The target was the bacterial UPF0235 protein NIDE3568: MREPQATEREQAVRATSEGVTISVHVQPKASRSECAGLHGHAVKIRIAAPPADGAANAELCRFLARCCEVPLSAVHILSGAGSRQKRVLVKGRTAEQVRAQLHLE

The starting binder was a 124-residue nanobody: QWQLVESGGGLVQAGGSLRLSCTASGRISSRIRMGWYRQTAGNEREWVAYITSGGYTRYADSVKGRFTISRDNAKNTVYLQMNSLKPEDTAVYYCAAISPGGPSFTIEEDIDSWGQGTPVTVSS

The site examined here comprised helical target residues (F63, R66, C67, Q97, A100, Q101), strand residues (E34, C35) and loop residues (R32, S33, E69, R93, H103, E105). Numbering is sequential along each chain and follows no antibody scheme.

All structures and outcomes described here were predicted by a model, and none came from experiment. Each mutant was made from the baseline, the best design up to that point. The first baseline was the starting nanobody, which had no reliable pose on the target.

## Mutant 1: R33Y+G54E

Against the baseline, R33Y+G54E likely lost on binding. The edits removed a positive charge from CDR1 and added a negative one to CDR2. Neither design could be placed with confidence, so contacts could not explain the loss. The pair was dropped.

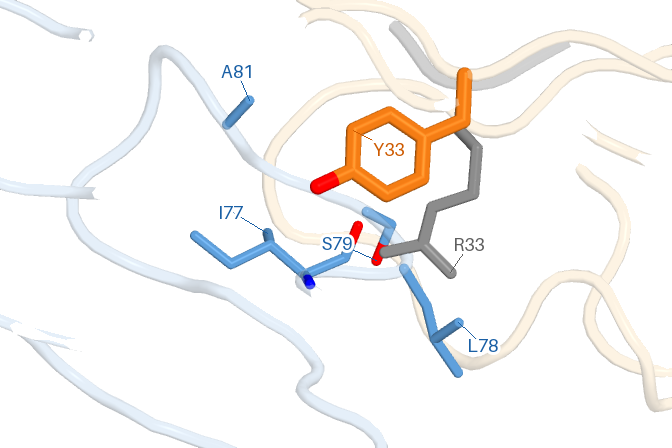
R33Y with target I77, L78, S79 and A81, the old binder laid onto the new pose (old side chain gray, new one orange, target residues blue). In every panel, a dashed line is a polar contact in that particular model; some don't hold up in repeat predictions, and the text doesn't count them.

## Mutant 2: I107D

The model estimated that I107D left binding about the same. Trading a hydrophobic CDR3 side chain for a carboxylate left the pose uncertain, and isoleucine was retained.

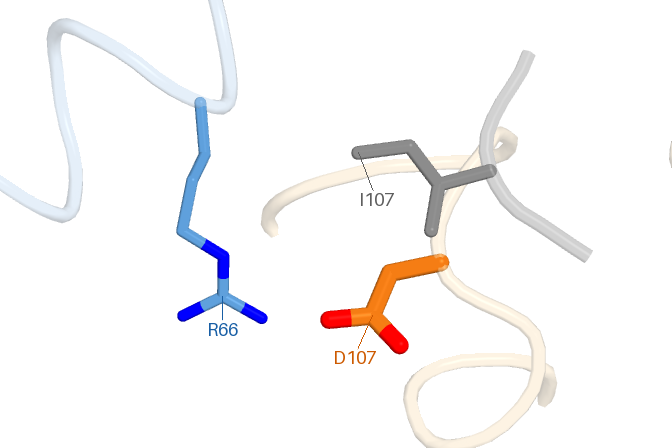
I107D with target R66.

## Mutant 3: G54V

When the binder took on G54V, its predicted engagement with the target was impaired. Valine added a branched side chain to CDR2 and presumably restricted the backbone, but there was no dependable pose in which to check this. Glycine stayed.

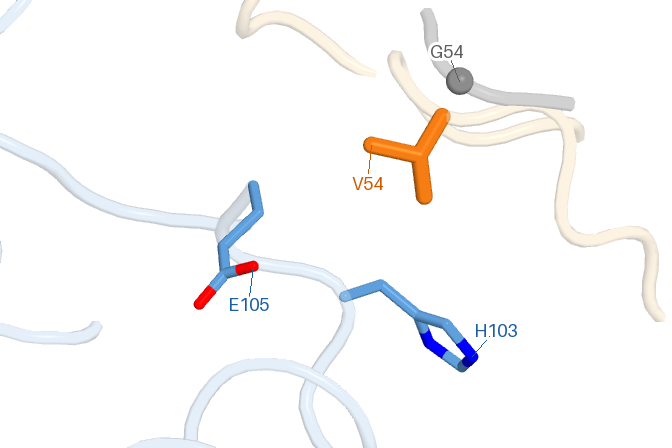
G54V with target H103 and E105.

## Mutant 4: T52E+G55R

For T52E+G55R, the computed result was a loss of binding relative to the baseline. Two small CDR2 residues became long and charged. The binder's placement remained unresolved, as did the cause of the loss, and neither edit was kept.

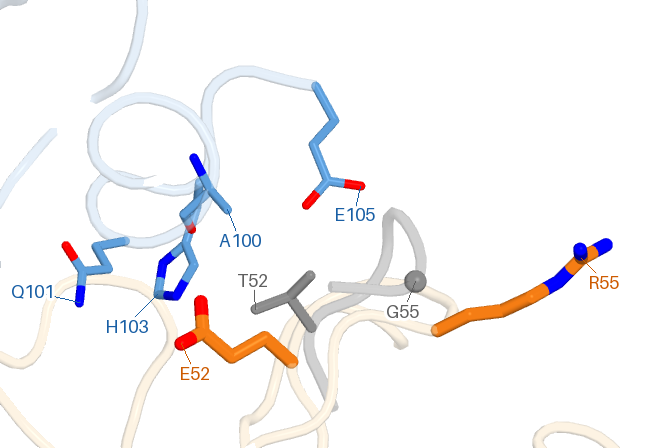
T52E+G55R with target A100, Q101, H103 and E105.

## Mutant 5: S53K+S99G

The predicted affinity of the S53K+S99G mutant increased, and a credible pose emerged. In CDR2, K53 only grazed target E105, while G99 in CDR3 lightly brushed target H103. Such faint contacts explained little. Lysine may have offered attraction toward the glutamate, or glycine may have let CDR3 settle, but the two were not tested separately. This mutant became the baseline.

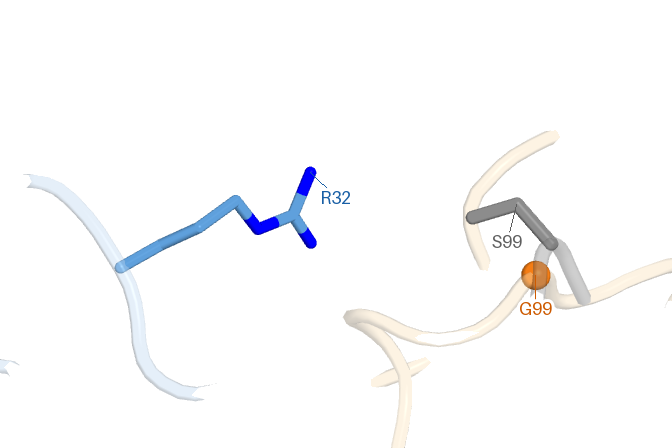
S99G with target R32.

## Mutant 6: G54A+D112L

G54A+D112L was predicted to be a far worse binder than the baseline. Binder G54 had made a backbone hydrogen bond to target E105, whereas D112 in CDR3 had no consistent partner on the target. The mutant lost its defined pose and was discarded. An added methyl group at position 54 was a plausible cause, in keeping with G54V, although D112L could have disturbed CDR3.

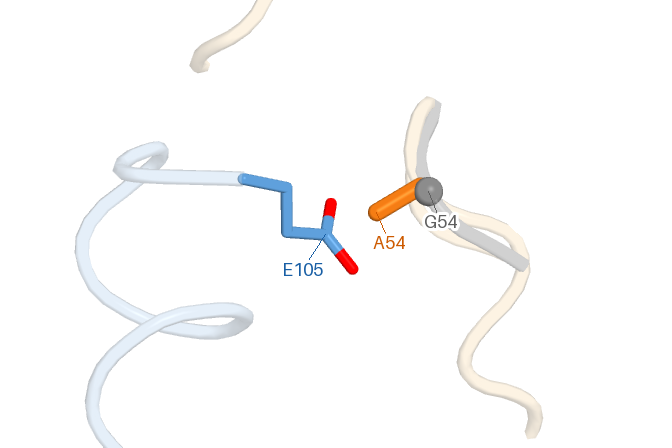
G54A with target E105.

## Mutant 7: I98L+G102R

Against the baseline, I98L+G102R likely won on binding by a wide margin. Neither CDR3 position had held a steady contact before. Now L98 just reached target H103, while R102 made a backbone hydrogen bond to that histidine and lay against target R32. Arginines can stack their flat guanidinium groups despite sharing a charge, which may have made this pairing acceptable.

The interface also changed elsewhere. Binder R33 stopped leaning on target H103 and gained hydrogen bonds to target Q101 and the backbone of target A100. Binder G101 formed a backbone-to-backbone hydrogen bond with target C35. The gain belonged to the pair, and both edits were carried forward.

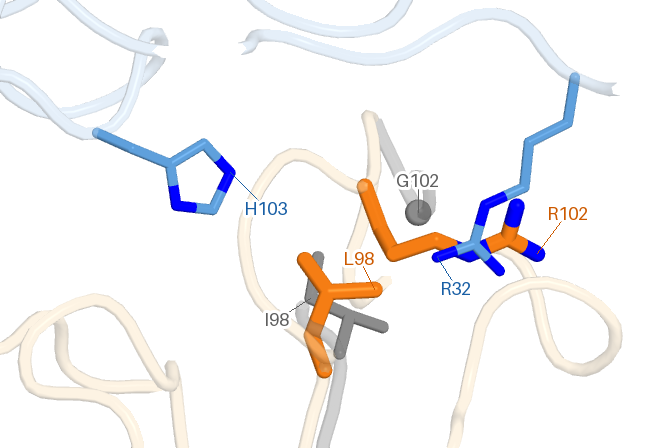
I98L+G102R with target R32 and H103.

## Mutant 8: R33K

The model estimated that R33K diminished binding. The binder's arginine had hydrogen-bonded to the backbones of target A100 and Q101 and to the Q101 side chain. Lysine still bonded to Q101 and rested against it, but lost the backbone interactions. New packing of binder I32 on target H103 and binder P103 on target C67 did not compensate. Since charge was conserved, the forked hydrogen-bonding head of arginine seemed to be what mattered, and R33 stayed.

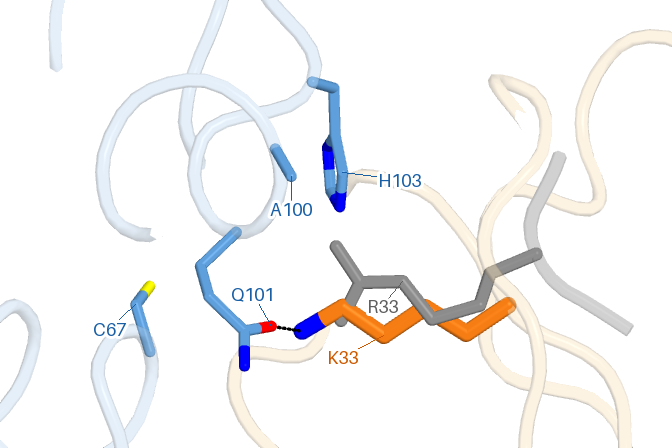
R33K with target C67, A100, Q101 and H103.

## Mutant 9: S104Q+D110Y

With S104Q+D110Y, the binder's expected engagement was severely impaired. In CDR3, S104 had only skimmed target R66 and E69, but D110 had formed a salt bridge with R66. The mutant had no settled pose and was rejected. Loss of the charge pair was a reasonable explanation, though the larger glutamine could also have interfered.

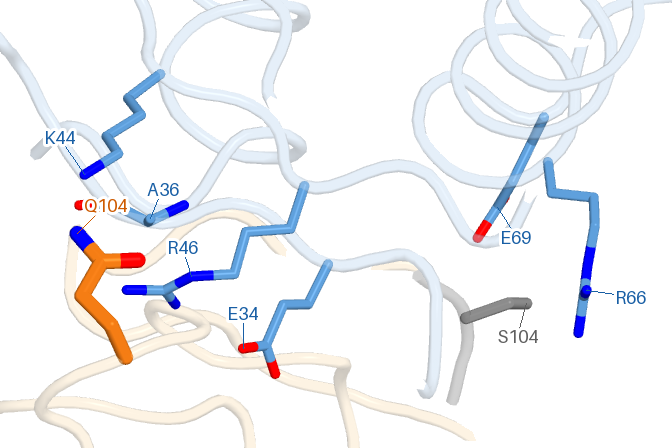
S104Q with target residues including E34, R66 and E69.

## Mutant 10: R102D+D110I

For R102D+D110I, the computed result was a large loss of binding. Aspartate might have seemed a natural partner for target R32, but it lacked the long side chain that had packed there. Isoleucine, meanwhile, could not maintain the salt bridge to target R66. No trustworthy pose remained, and the baseline stood.

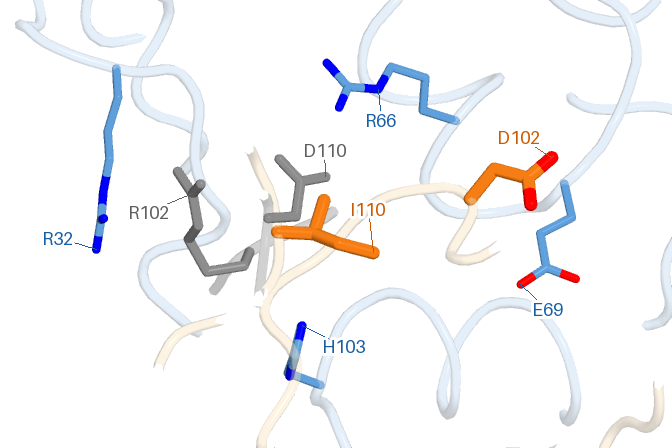
R102D+D110I with target R32, R66, E69 and H103.

## Mutant 11: Y50T+G55Y

The predicted affinity of Y50T+G55Y decreased sharply. Binder Y50 had hydrogen-bonded to target E69 and Q101 and packed against E69, while G55 had scarcely met target E105. Threonine was probably too short to span both partners, and a ring at position 55 may have crowded CDR2. The pose became uncertain, and both edits were dropped.

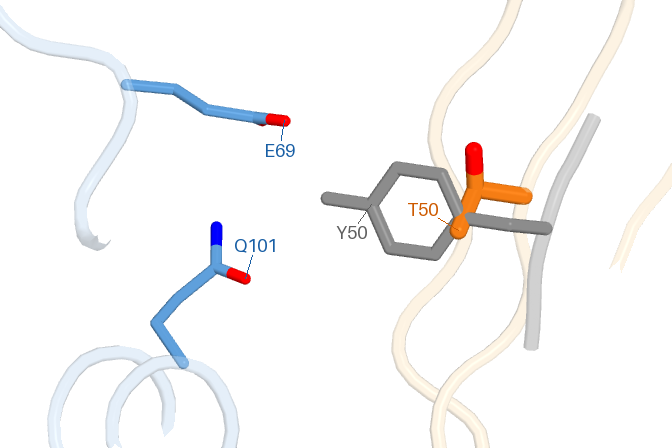
Y50T with target E69 and Q101.

## Mutant 12: G54S

G54S was modelled as a far worse binder than the baseline. In place of glycine's backbone hydrogen bond to target E105, serine made its own hydrogen bond and packed against that residue. Binder P103 also gained contact with target C67. These contacts did not account for the loss. Together with G54V, the result suggested that CDR2 needed a backbone shape most accessible to glycine, which was retained.

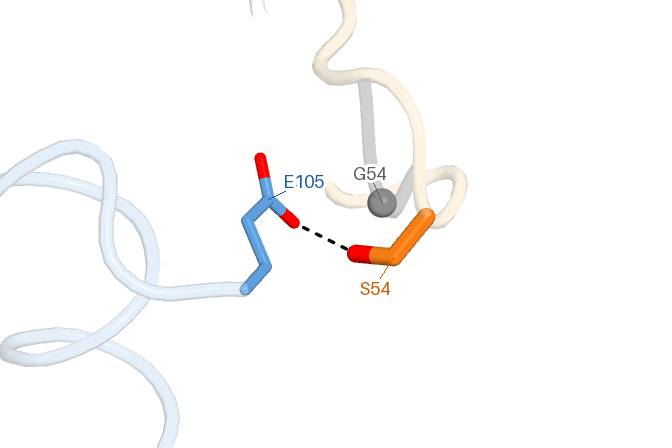
G54S with target E105.

## Mutant 13: K53S+R102I

Against the baseline, K53S+R102I likely lost heavily on binding. Restoring serine removed a positive charge at the fringe of target E105. Isoleucine replaced the arginine lying against target R32 with a shorter, branched hydrocarbon. The mutant could not be placed reliably and was set aside, with each edit's share of the loss unknown.

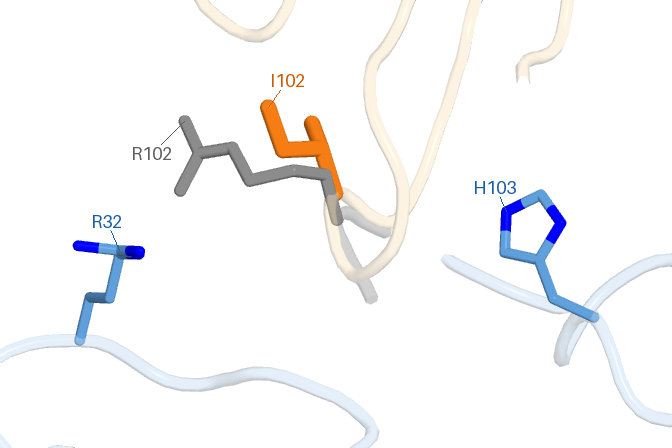
R102I with target R32 and H103.

## Mutant 14: T106R

The model estimated that T106R boosted binding. Threonine in CDR3 had hardly reached target E69, whereas arginine packed against it and formed a salt bridge. Added length and complementary charge probably explained the gain. Binder R102 also acquired a hydrogen bond to the backbone of target S33, and binder P103 settled against target C67. This mutant became the baseline.

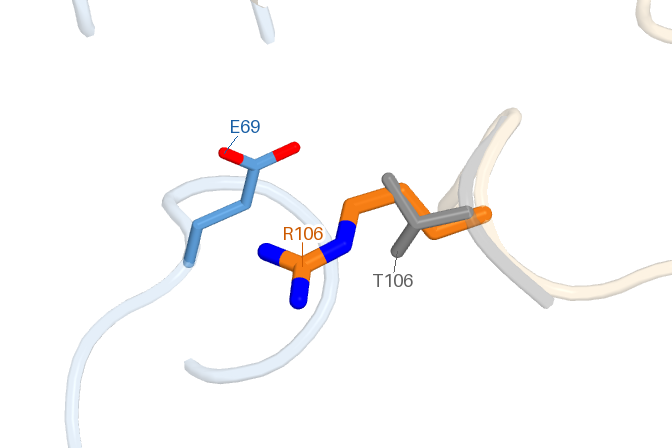
T106R with target E69.

## Mutant 15: R102S

When the binder took on R102S, its predicted engagement was greatly impaired. Serine preserved the backbone hydrogen bond to target H103 but lost the contacts with target R32 and S33. Binder R33 and Y50 also lost hydrogen bonds to target Q101. The arginine thus appeared to steady the wider interface, outweighing any repulsion from R32, and it was kept.

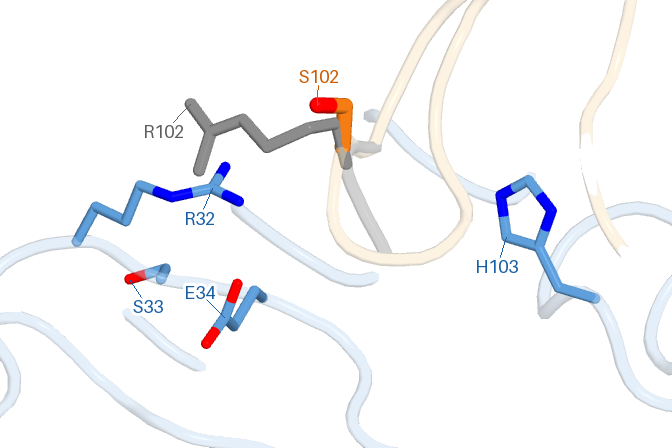
R102S with target R32, S33, E34 and H103.

## Mutant 16: Y56Q

For Y56Q, the computed result was a steep loss of binding. The CDR2 tyrosine had rested on the helical target residues Q97, A100 and Q101. With glutamine, no convincing pose was found, suggesting that a flexible polar chain could not replace a broad ring on this surface. The edit was rejected.

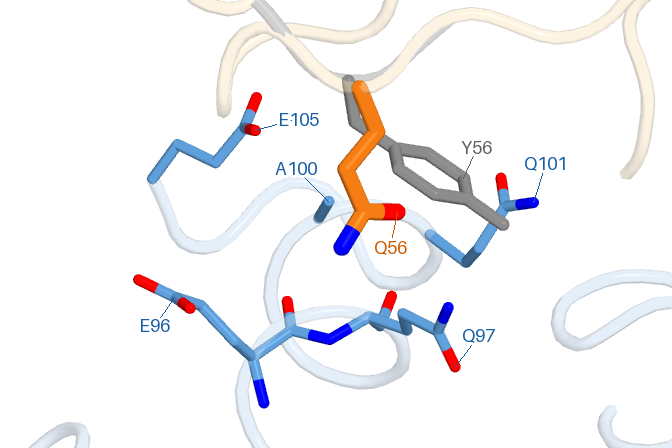
Y56Q with target residues including Q97, A100 and Q101.

## Mutant 17: Y56K+R102Q

The expected affinity of Y56K+R102Q fell far below that of the baseline. The edits removed both the ring that lay on the target helix and the guanidinium-bearing chain beside target R32 and S33. Two long polar replacements did not sustain a clear pose, consistent with the single edits at these positions. Neither was adopted.

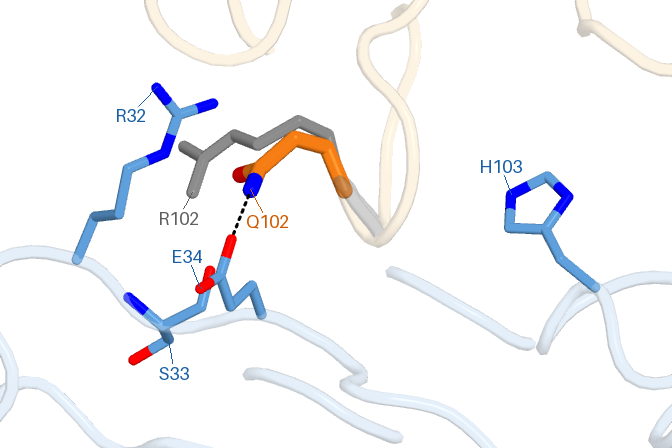
R102Q with target R32, S33, E34 and H103.

## Mutant 18: R102Y

R102Y was predicted to be a much poorer binder than the baseline. Tyrosine still packed against target R32, and binder P100 gained a backbone hydrogen bond to that residue. However, the hydrogen bonds from position 102 to target S33 and H103 disappeared. Packing alone seemed insufficient, even with the like charges relieved, so arginine stayed.

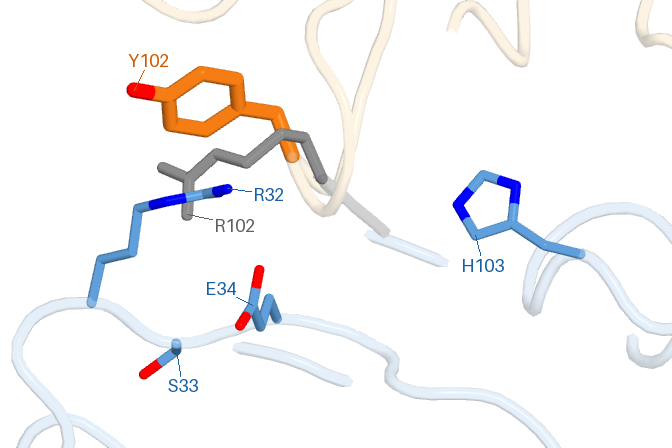
R102Y with target R32, S33, E34 and H103.

## Mutant 19: Y56H+R58H

Against the baseline, Y56H+R58H likely lost on binding by a large margin. Binder R58 had formed a salt bridge with target E69 while sitting near the like-charged target R93. A shorter, mostly neutral histidine probably could not keep that bridge, and histidine at position 56 offered the target helix a smaller ring. Either edit could have cost the mutant its well-defined pose, and both were discarded.

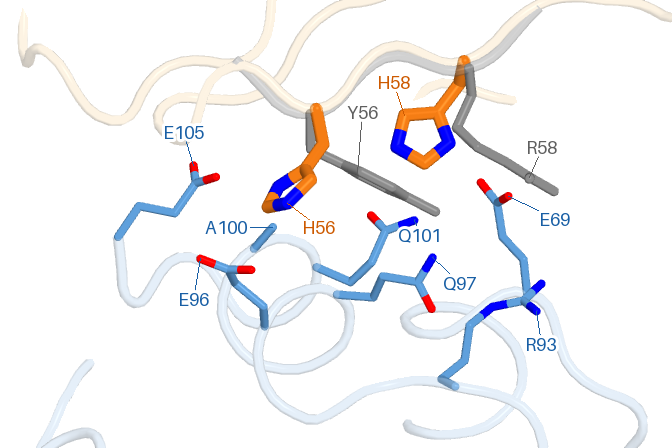
Y56H+R58H with target residues including E69, R93, Q97, A100 and Q101.

## The final design and the target's preferences

The best design was mutant 14, which carried S53K+I98L+S99G+G102R+T106R and had a confidently modelled interface, with far better predicted binding than the start: QWQLVESGGGLVQAGGSLRLSCTASGRISSRIRMGWYRQTAGNEREWVAYITKGGYTRYADSVKGRFTISRDNAKNTVYLQMNSLKPEDTAVYYCAALGPGRPSFRIEEDIDSWGQGTPVTVSS

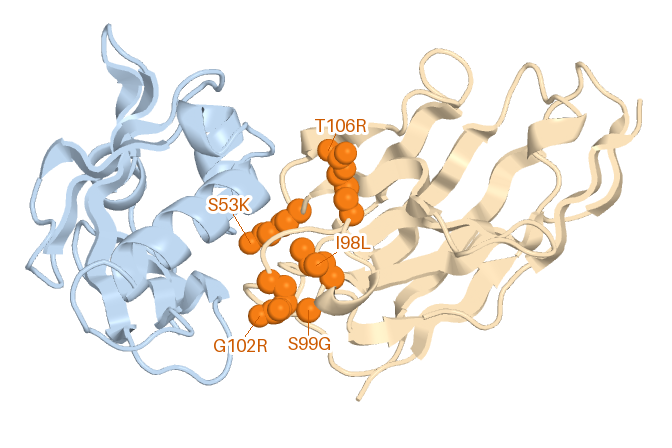
The final complex, with the target pale blue, the binder pale orange and the side chains that differ from the start as orange spheres.

The predictions favored arginine at three binder positions: 33, to hydrogen-bond with target A100 and Q101; 102, to engage target R32, S33 and H103; and 106, to pair with target E69. That glutamate also received a salt bridge from binder R58 and a hydrogen bond from binder Y50, which linked it to target Q101. In CDR2, the model preferred tyrosine at 56 against the target helix and glycine at 54, which joined binder T52 in bonding to target E105.

CDR3 completed the interface with a backbone hydrogen bond from G101 to target C35 and with nonpolar packing: binder P103 lay on target F63, R66 and C67, and binder I107 on target R66.

The predictions argued against adding a side chain at binder position 54, substituting lysine at 33, or replacing Y56 or R102, even though the latter sat beside a like charge. Replacing binder Y50, R58 or D110 also looked risky, although each was changed only alongside another edit.